Design review of a minibinder against a Rickettsia AAA domain-containing protein

A threonine lay in the middle of the site, on a strand whose backbone was open to pairing with a binder. It belonged to the target, an AAA domain-containing protein from Rickettsia sp. MEAM1.

Target sequence, possibly a single domain: MFDRDITDYIKYSAKYYPMVTVTGPRQSGKTTLVKMIFSDKPYVSLEDIDIREFAQNDPRGFLSTYSQGAIIDEVQYCPNLFSYIQTKVDNDQIAGQFILTGS

Starting minibinder, 80 residues: QSVTYRLYVREYSDRQFTFYLRDDNGNPKEFRLTELDEDIEEDEVEELRKKIRKIKKKNKGNPKKAFLEIVFLFLEFINR

That threonine, the target's Thr21, joined its neighbors Met19 and Thr23 in backbone hydrogen bonds with the binder's third strand. All structures here were modeled, and every binding effect is a prediction rather than a measurement. Each round mutated the template, meaning the best binder so far, and was compared with it.

1. The first round combined p.Arg10Leu, p.Phe31Ile and p.Glu35Pro. Binder Arg10 had no stable contact. On strand 3, Phe31 lay against target Tyr9, Ser13, Tyr17 and Val20, and both it and Glu35 took part in the backbone pairing. Adding these mutations was predicted to weaken binding. The variant could not be placed reliably on the target. Proline lacks a backbone amide hydrogen and may have disrupted the pairing, though its effect was not isolated.

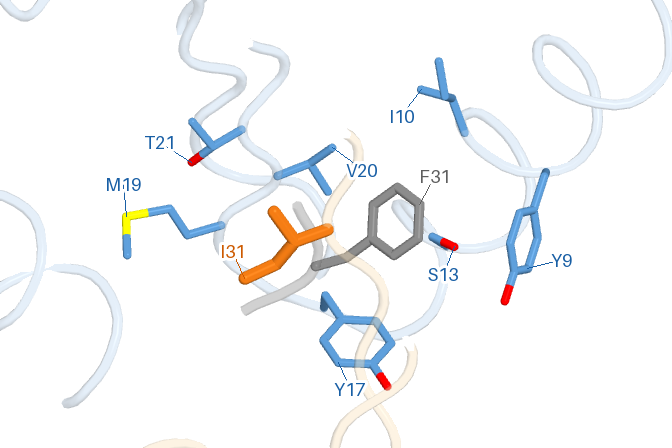
The p.Phe31Ile variant is overlaid on the template's pose, old side chain gray and new orange, with target residues including Tyr9, Ser13 and Tyr17 in blue. Throughout, dashed lines are the polar contacts of just the one model drawn; the description keeps to bonds found in a majority of the models.

2. The mutation p.Leu36Lys changed a loop leucine that grazed target Pro25. The predicted direction for binding was downward. No dependable pose emerged, and so slight an original contact did not explain the loss.

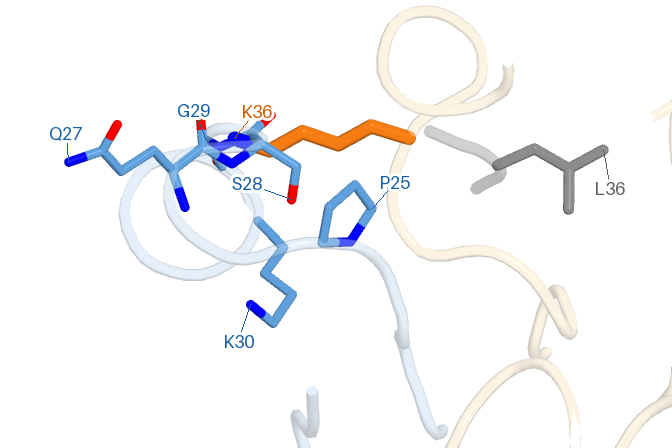
The p.Leu36Lys variant is overlaid on the template's pose near target Pro25, Gln27 and Lys30.

3. On strand 3, p.Glu35Gln replaced a glutamate that met target Thr23 backbone to backbone. It yielded a binder expected to grip more firmly, which became the template. Gln35 kept the pairing and also rested against target Phe2 and Pro25. Removing the charge probably let the side chain settle beside these nonpolar residues.

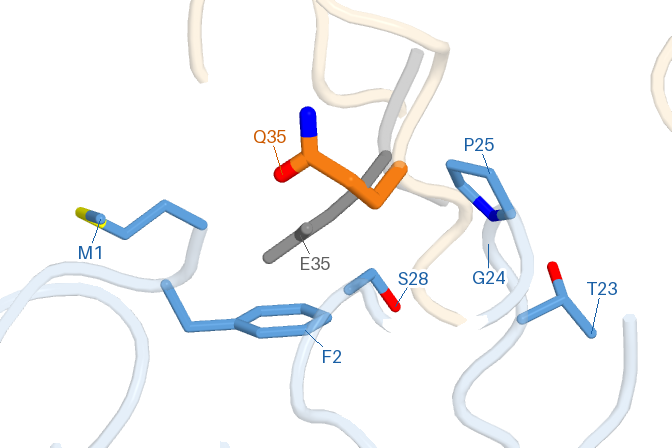
The p.Glu35Gln site is shown with target Phe2, Thr23 and Pro25.

4. With p.Arg32Ala, a strand 3 arginine lying against target Thr21 was cut back to a methyl group. The computed verdict was strongly favorable, and the mutation was carried forward. Ala32 still touched that threonine. Binder Tyr5 and Glu30 gained hydrogen bonds to target Asp90 and Gln86 respectively, while binder Tyr20 let go of target Tyr9. The long, charged arginine had perhaps kept the surfaces from seating closely.

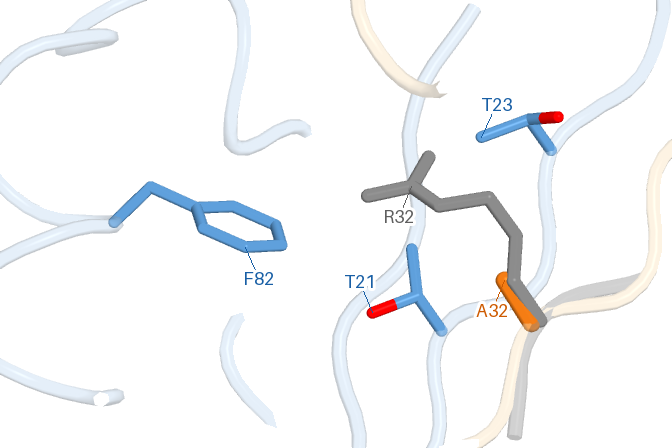
The p.Arg32Ala site appears beside target Thr21, Thr23 and Phe82.

5. This round joined p.Pro28Ile, p.Glu30Val and p.Phe74Trp. The loop proline had rested on target Tyr16 and Tyr17, the strand 3 glutamate had touched target Met19 and hydrogen-bonded to Gln86, and the helix 2 phenylalanine had brushed target Thr23. Together the mutations were predicted to make binding much weaker. No trustworthy pose was found. Crowding by the larger tryptophan was one possibility, but no single mutation could be blamed.

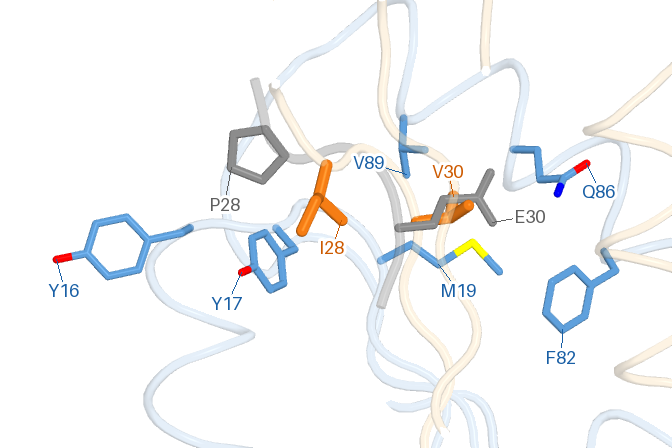
The mutations p.Glu30Val and p.Pro28Ile are drawn with target Tyr16, Tyr17, Met19 and Gln86.

6. Next came p.Tyr5Asp, p.Thr34Tyr and p.Phe67Asn. The strand 1 tyrosine had hydrogen-bonded to target Asp90 and the strand 3 threonine to target Thr23, while the helix 2 phenylalanine lay on target Phe82. Predicted binding moved sharply downward. Binder Asp5 and Asn67 made no lasting contact, and Tyr34 touched target Thr23 without the hydrogen bond. Repulsion between aspartates, lost aromatic packing and the missing bond could each have contributed.

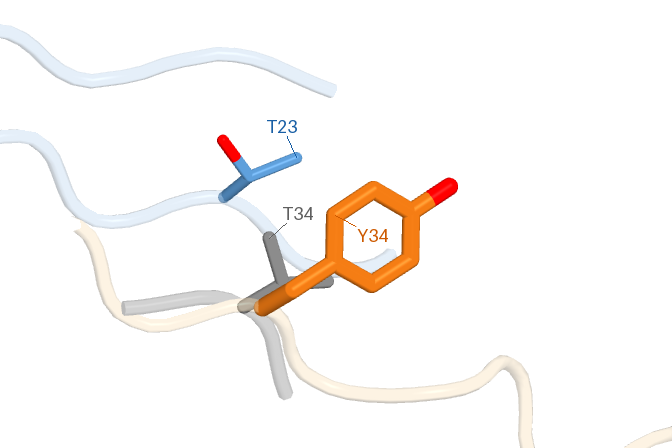
The p.Thr34Tyr site is shown beside target Thr23.

7. The mutations p.Leu33Phe, p.Leu68Arg and p.Ile78Leu were made together. On strand 3, Leu33 had touched target Ile6. On helix 2, Leu68 had met target Phe82, and Ile78 had covered target Thr23, Gly24 and Pro25. The resulting binder was expected to hold more firmly and became the template. Phe33 kept its backbone pairing and added target Phe2, Arg68 added target Ser83 and a hydrogen bond to Gln86, and Leu78 kept the isoleucine's contacts. Fuller nonpolar packing or the arginine's polar reach may have helped, but the credit could not be divided.

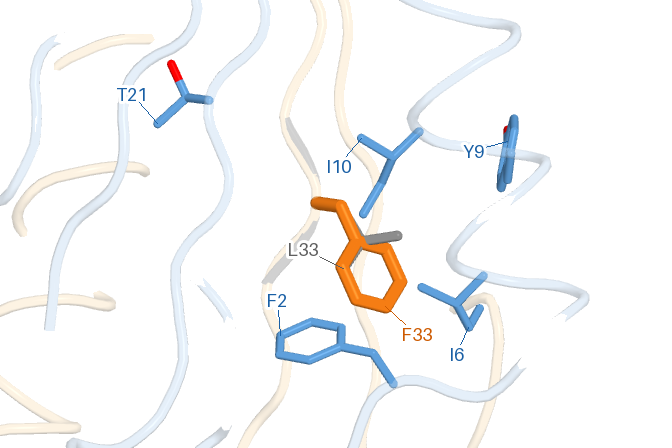
The p.Leu33Phe site appears among target Phe2, Ile6, Tyr9 and Ile10.

8. This round combined p.Arg6Leu, p.Leu75Phe and p.Glu76Asp. Of the old residues, only Leu75 on helix 2 consistently touched the target, at Thr23, Gln76, Gly102 and Ser103. The predicted verdict was unfavorable. Phe75 gained target Val75 and Phe82 but left Ser103, and binder Leu6 and Asp76 stayed out of contact. Binder Tyr5 lost target Asp90, which formed a salt bridge with binder Lys29, and binder Lys64 lost its bond to target Gln86. These indirect shifts may have outweighed the new packing.

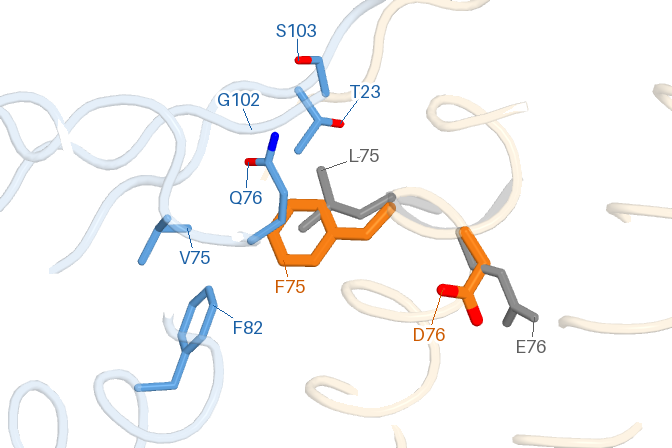
The mutations p.Leu75Phe and p.Glu76Asp are drawn with target Val75, Gln76, Phe82 and Ser103.

9. The template then received p.Lys29Arg, p.Glu30Ala and p.Asn79Gln. On strand 3, Lys29 had skimmed target Tyr17, Pro18, Met19 and Gln93, and Glu30 had engaged target Met19 and Gln86. On helix 2, Asn79 had grazed target Ser103. Adding them made no appreciable difference to predicted binding, so none was kept. Arg29 formed a salt bridge with target Asp90, Ala30 retained only target Met19, and Gln79 remained marginal. Gain and loss may have canceled, or both may have been small.

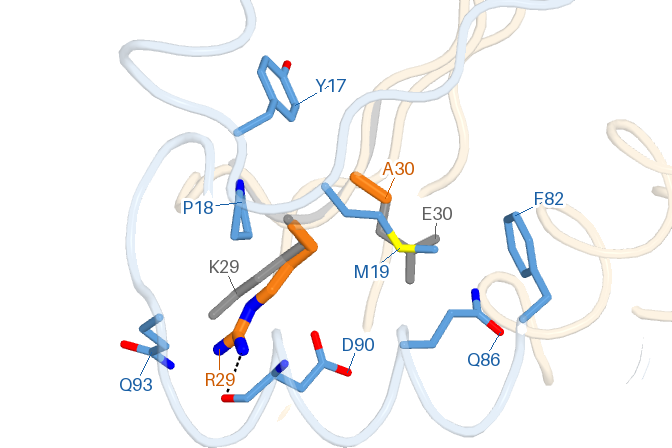
The mutations p.Lys29Arg and p.Glu30Ala are shown with target Met19, Gln86 and Asp90.

10. Here p.Glu30Ala and p.Asn79Gln accompanied p.Phe72Gln, which replaced a helix 2 ring resting on target Pro79 and Phe82. Predicted binding moved in neither direction, and the template stood. Ala30 again gave up target Gln86, Gln72 only brushed target Pro79, and Gln79 hydrogen-bonded to the backbone of target Ser103. The glutamate's hydrogen bond appeared dispensable.

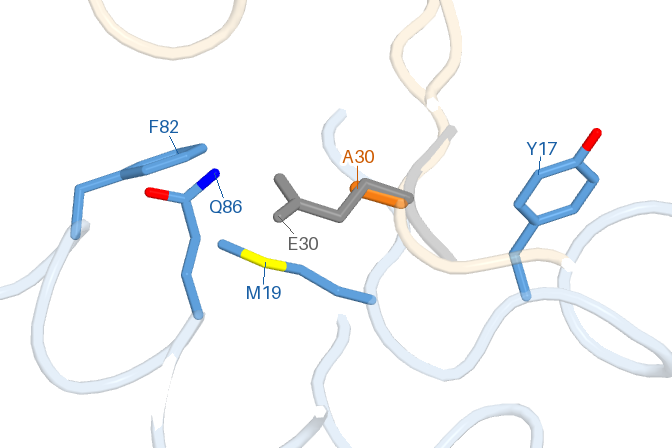
The p.Glu30Ala site appears with target Met19, Phe82 and Gln86.

11. Made alone, p.Phe72Gln removed the same ring from target Pro79 and Phe82. It yielded a binder expected to grip about as firmly, and was not adopted. Gln72 kept only a glancing contact with the proline, suggesting that the ring's packing had added little.

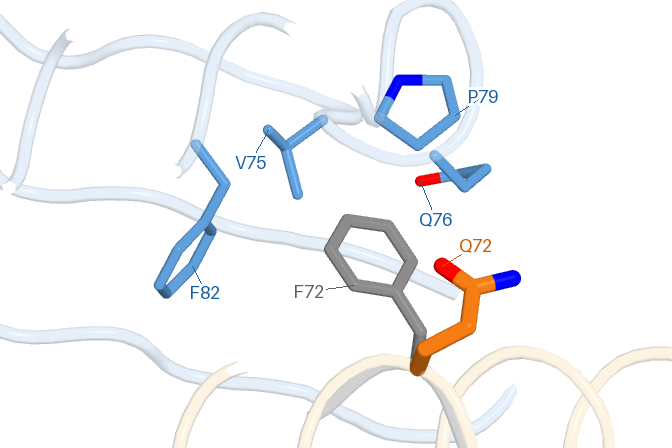
The p.Phe72Gln site is drawn near target Gln76, Pro79 and Phe82.

12. The single mutation p.Asn79Gln lengthened the amide side chain that had just reached target Ser103. The computed verdict was neutral, leaving the template unchanged. Gln79 bonded to that serine's backbone, but a hydrogen bond at the rim competes with water and probably earned little.

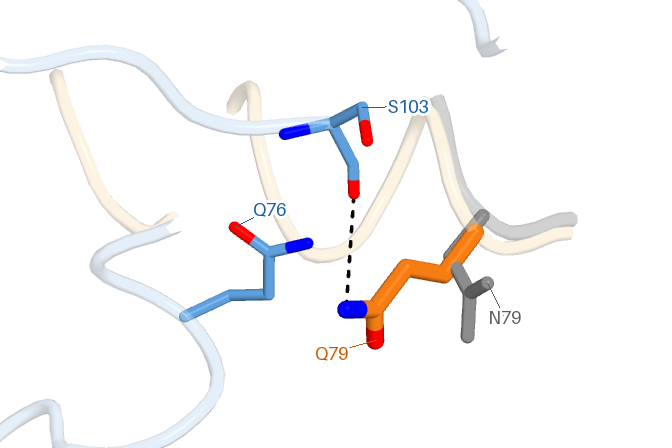
The p.Asn79Gln site is shown with target Gln76 and Ser103.

13. Now p.Phe31Ile came by itself, replacing the ring among target Tyr9, Ser13, Tyr17 and Val20. Adding it was predicted to leave binding much the same, and it was not retained. Ile31 preserved those contacts and the pairing, while binder Phe33 shifted from target Phe2 and Ile6 to Tyr9, Ile10 and Ser13. A branched nonpolar residue apparently sufficed, which cast suspicion on its companions in round 1, although the template had since changed.

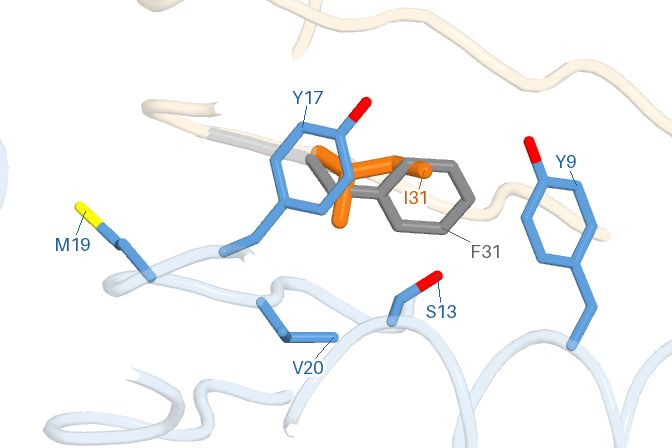
The p.Phe31Ile site appears among target Tyr9, Ser13, Tyr17 and Val20.

14. This round grouped p.Lys29Arg, p.Glu30Ala and p.Leu75Phe. The lysine had made only light contacts, the glutamate had bonded to target Gln86, and the leucine had sat by target Thr23, Gln76, Gly102 and Ser103. Predicted binding stayed level, and the template was kept. Arg29 again bridged to target Asp90, Ala30 lost the bond, and Phe75 added target Val75. Phenylalanine alone therefore seemed an unlikely cause of the decline in round 8.

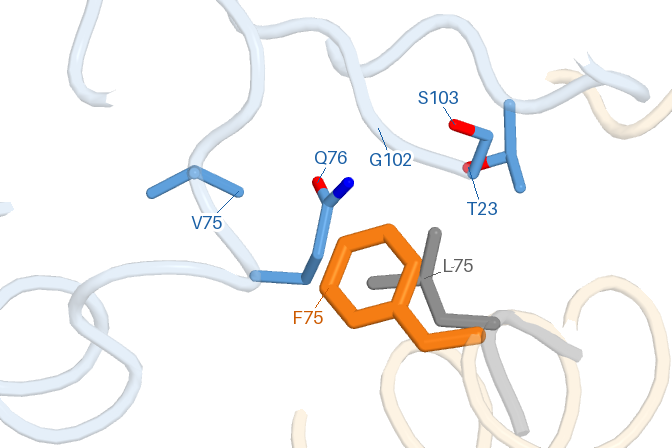
The p.Leu75Phe site is drawn with target Thr23, Val75, Gln76 and Gly102.

15. The mutation p.Pro28Lys replaced the loop proline lying on target Tyr16 and Tyr17. It gave a binder modeled to hold about as firmly, and was not carried forward. Lys28 touched the same rings, its methylene groups probably standing in for those of proline.

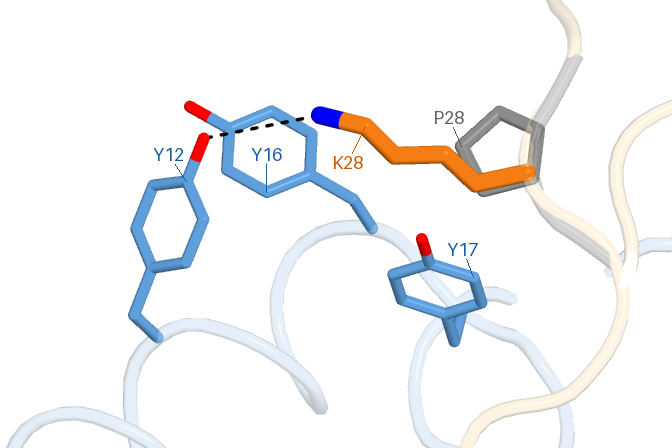
The p.Pro28Lys site is shown beside target Tyr12, Tyr16 and Tyr17.

16. Next were p.Arg22Trp, p.Arg68Lys and p.Leu75Trp. Arg22 on strand 2 had hydrogen-bonded to target Tyr17, binder Arg68 had bonded to target Gln86, and binder Leu75 had occupied the patch around target Gly102. The predicted verdict was neutral, and none was adopted. Trp22 both bonded to and lay against the tyrosine, Lys68 bonded to target Ser83 instead, and Trp75 spread onto target Val75 and Phe82. Target Thr23 gained a hydrogen bond with binder Trp75 but lost that with Thr34, so the changes may have amounted to an even trade.

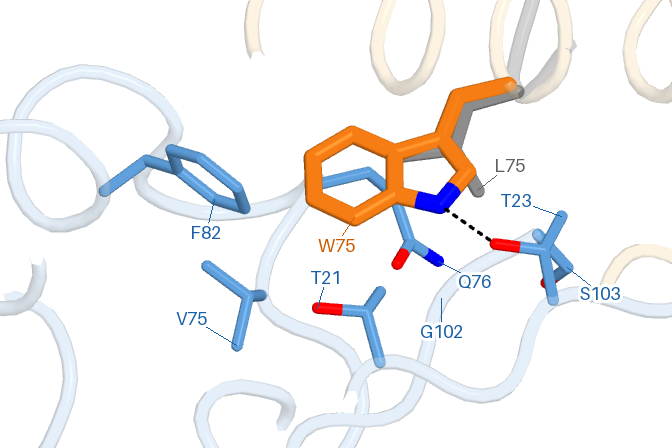
The p.Leu75Trp site appears with target Thr23, Val75, Phe82 and Gly102.

17. Near the end of helix 2, p.Leu78Lys replaced the leucine covering target Thr23, Gly24 and Pro25. Adding it was predicted to weaken binding. Lys78 kept only the glycine contact, and binder Tyr5 again ceded target Asp90 to binder Lys29. A charged, flexible side chain probably covered this uncharged surface less well than leucine or isoleucine.

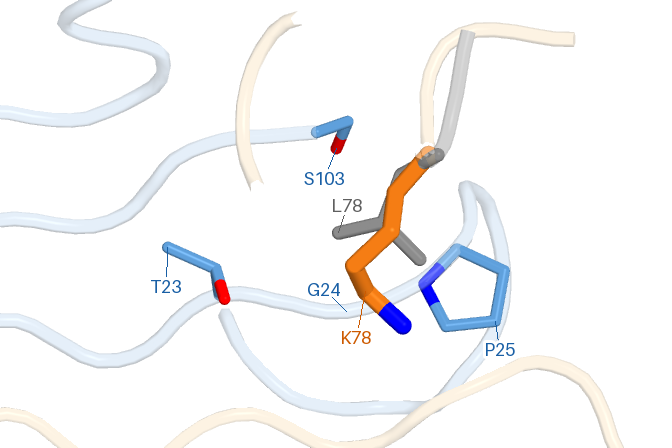
The p.Leu78Lys site is drawn with target Thr23, Gly24 and Pro25.

18. The mutation p.Phe31Lys replaced the strand 3 ring set against target Tyr9, Ser13, Tyr17 and Val20. The computed direction for binding was downward. Lys31 kept the pairing and hydrogen-bonded to target Ser13 but lost target Tyr9 and Val20, and binder Tyr5 left target Asp90. Since isoleucine had been tolerated, the likely cost was placing a charge in a largely nonpolar pocket.

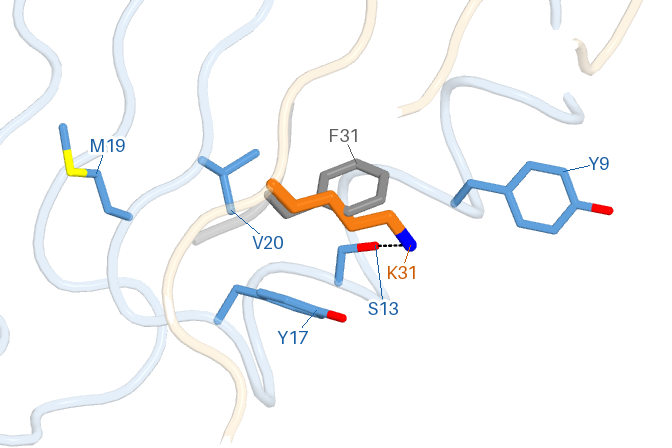
The p.Phe31Lys site is shown among target Tyr9, Ser13, Tyr17 and Val20.

The best design was the template from round 7, carrying p.Arg32Ala, p.Leu33Phe, p.Glu35Gln, p.Leu68Arg and p.Ile78Leu. Its predicted binding was far better than that of the starting design, and its interface was modeled with confidence.

Final sequence: QSVTYRLYVREYSDRQFTFYLRDDNGNPKEFAFTQLDEDIEEDEVEELRKKIRKIKKKNKGNPKKAFREIVFLFLEFLNR

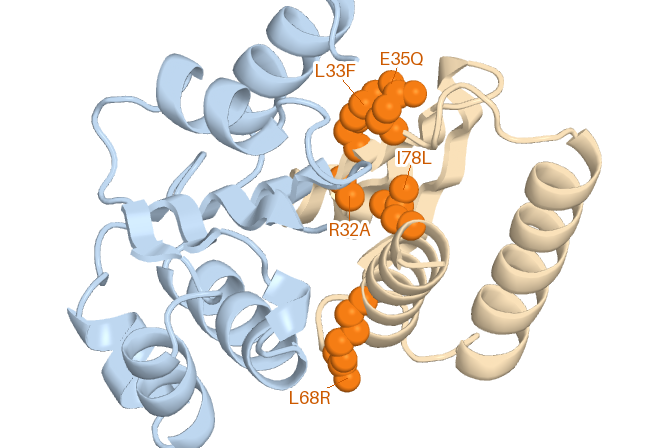
The whole final complex is shown with the target pale blue, the binder pale orange and the side chains that differ from the start as orange spheres.

The predictions favored a binder that paired with target Met19, Thr21 and Thr23 through the backbone of its positions 31, 33 and 35. Along that binder strand they preferred a nonpolar residue at 31, small alanine over arginine at 32, and neutral glutamine over glutamate at 35, each supported by a single mutation. Phenylalanine at 33, facing target Phe2 and Ile6, was favored only as part of a group.

On helix 2, the models favored a branched nonpolar residue at 78 and accommodated leucine or an aromatic residue at 75. Arginine or lysine served at 68, lying across target Phe82 to reach a polar partner. The hydrogen bond from binder Tyr5 to target Asp90 also looked worth preserving: it appeared with the largest gain and vanished in several losses, though it was never tested alone. Binder positions 28, 29, 30, 72 and 79 accepted some substitutions without predicted benefit.

The predictions argued against lysine at binder positions 31, 36 and 78. With less certainty, because these mutations came in groups, they also disfavored proline in the pairing strand, added bulk at 74, and giving up the contacts of binder Tyr5, Thr34 and Phe67.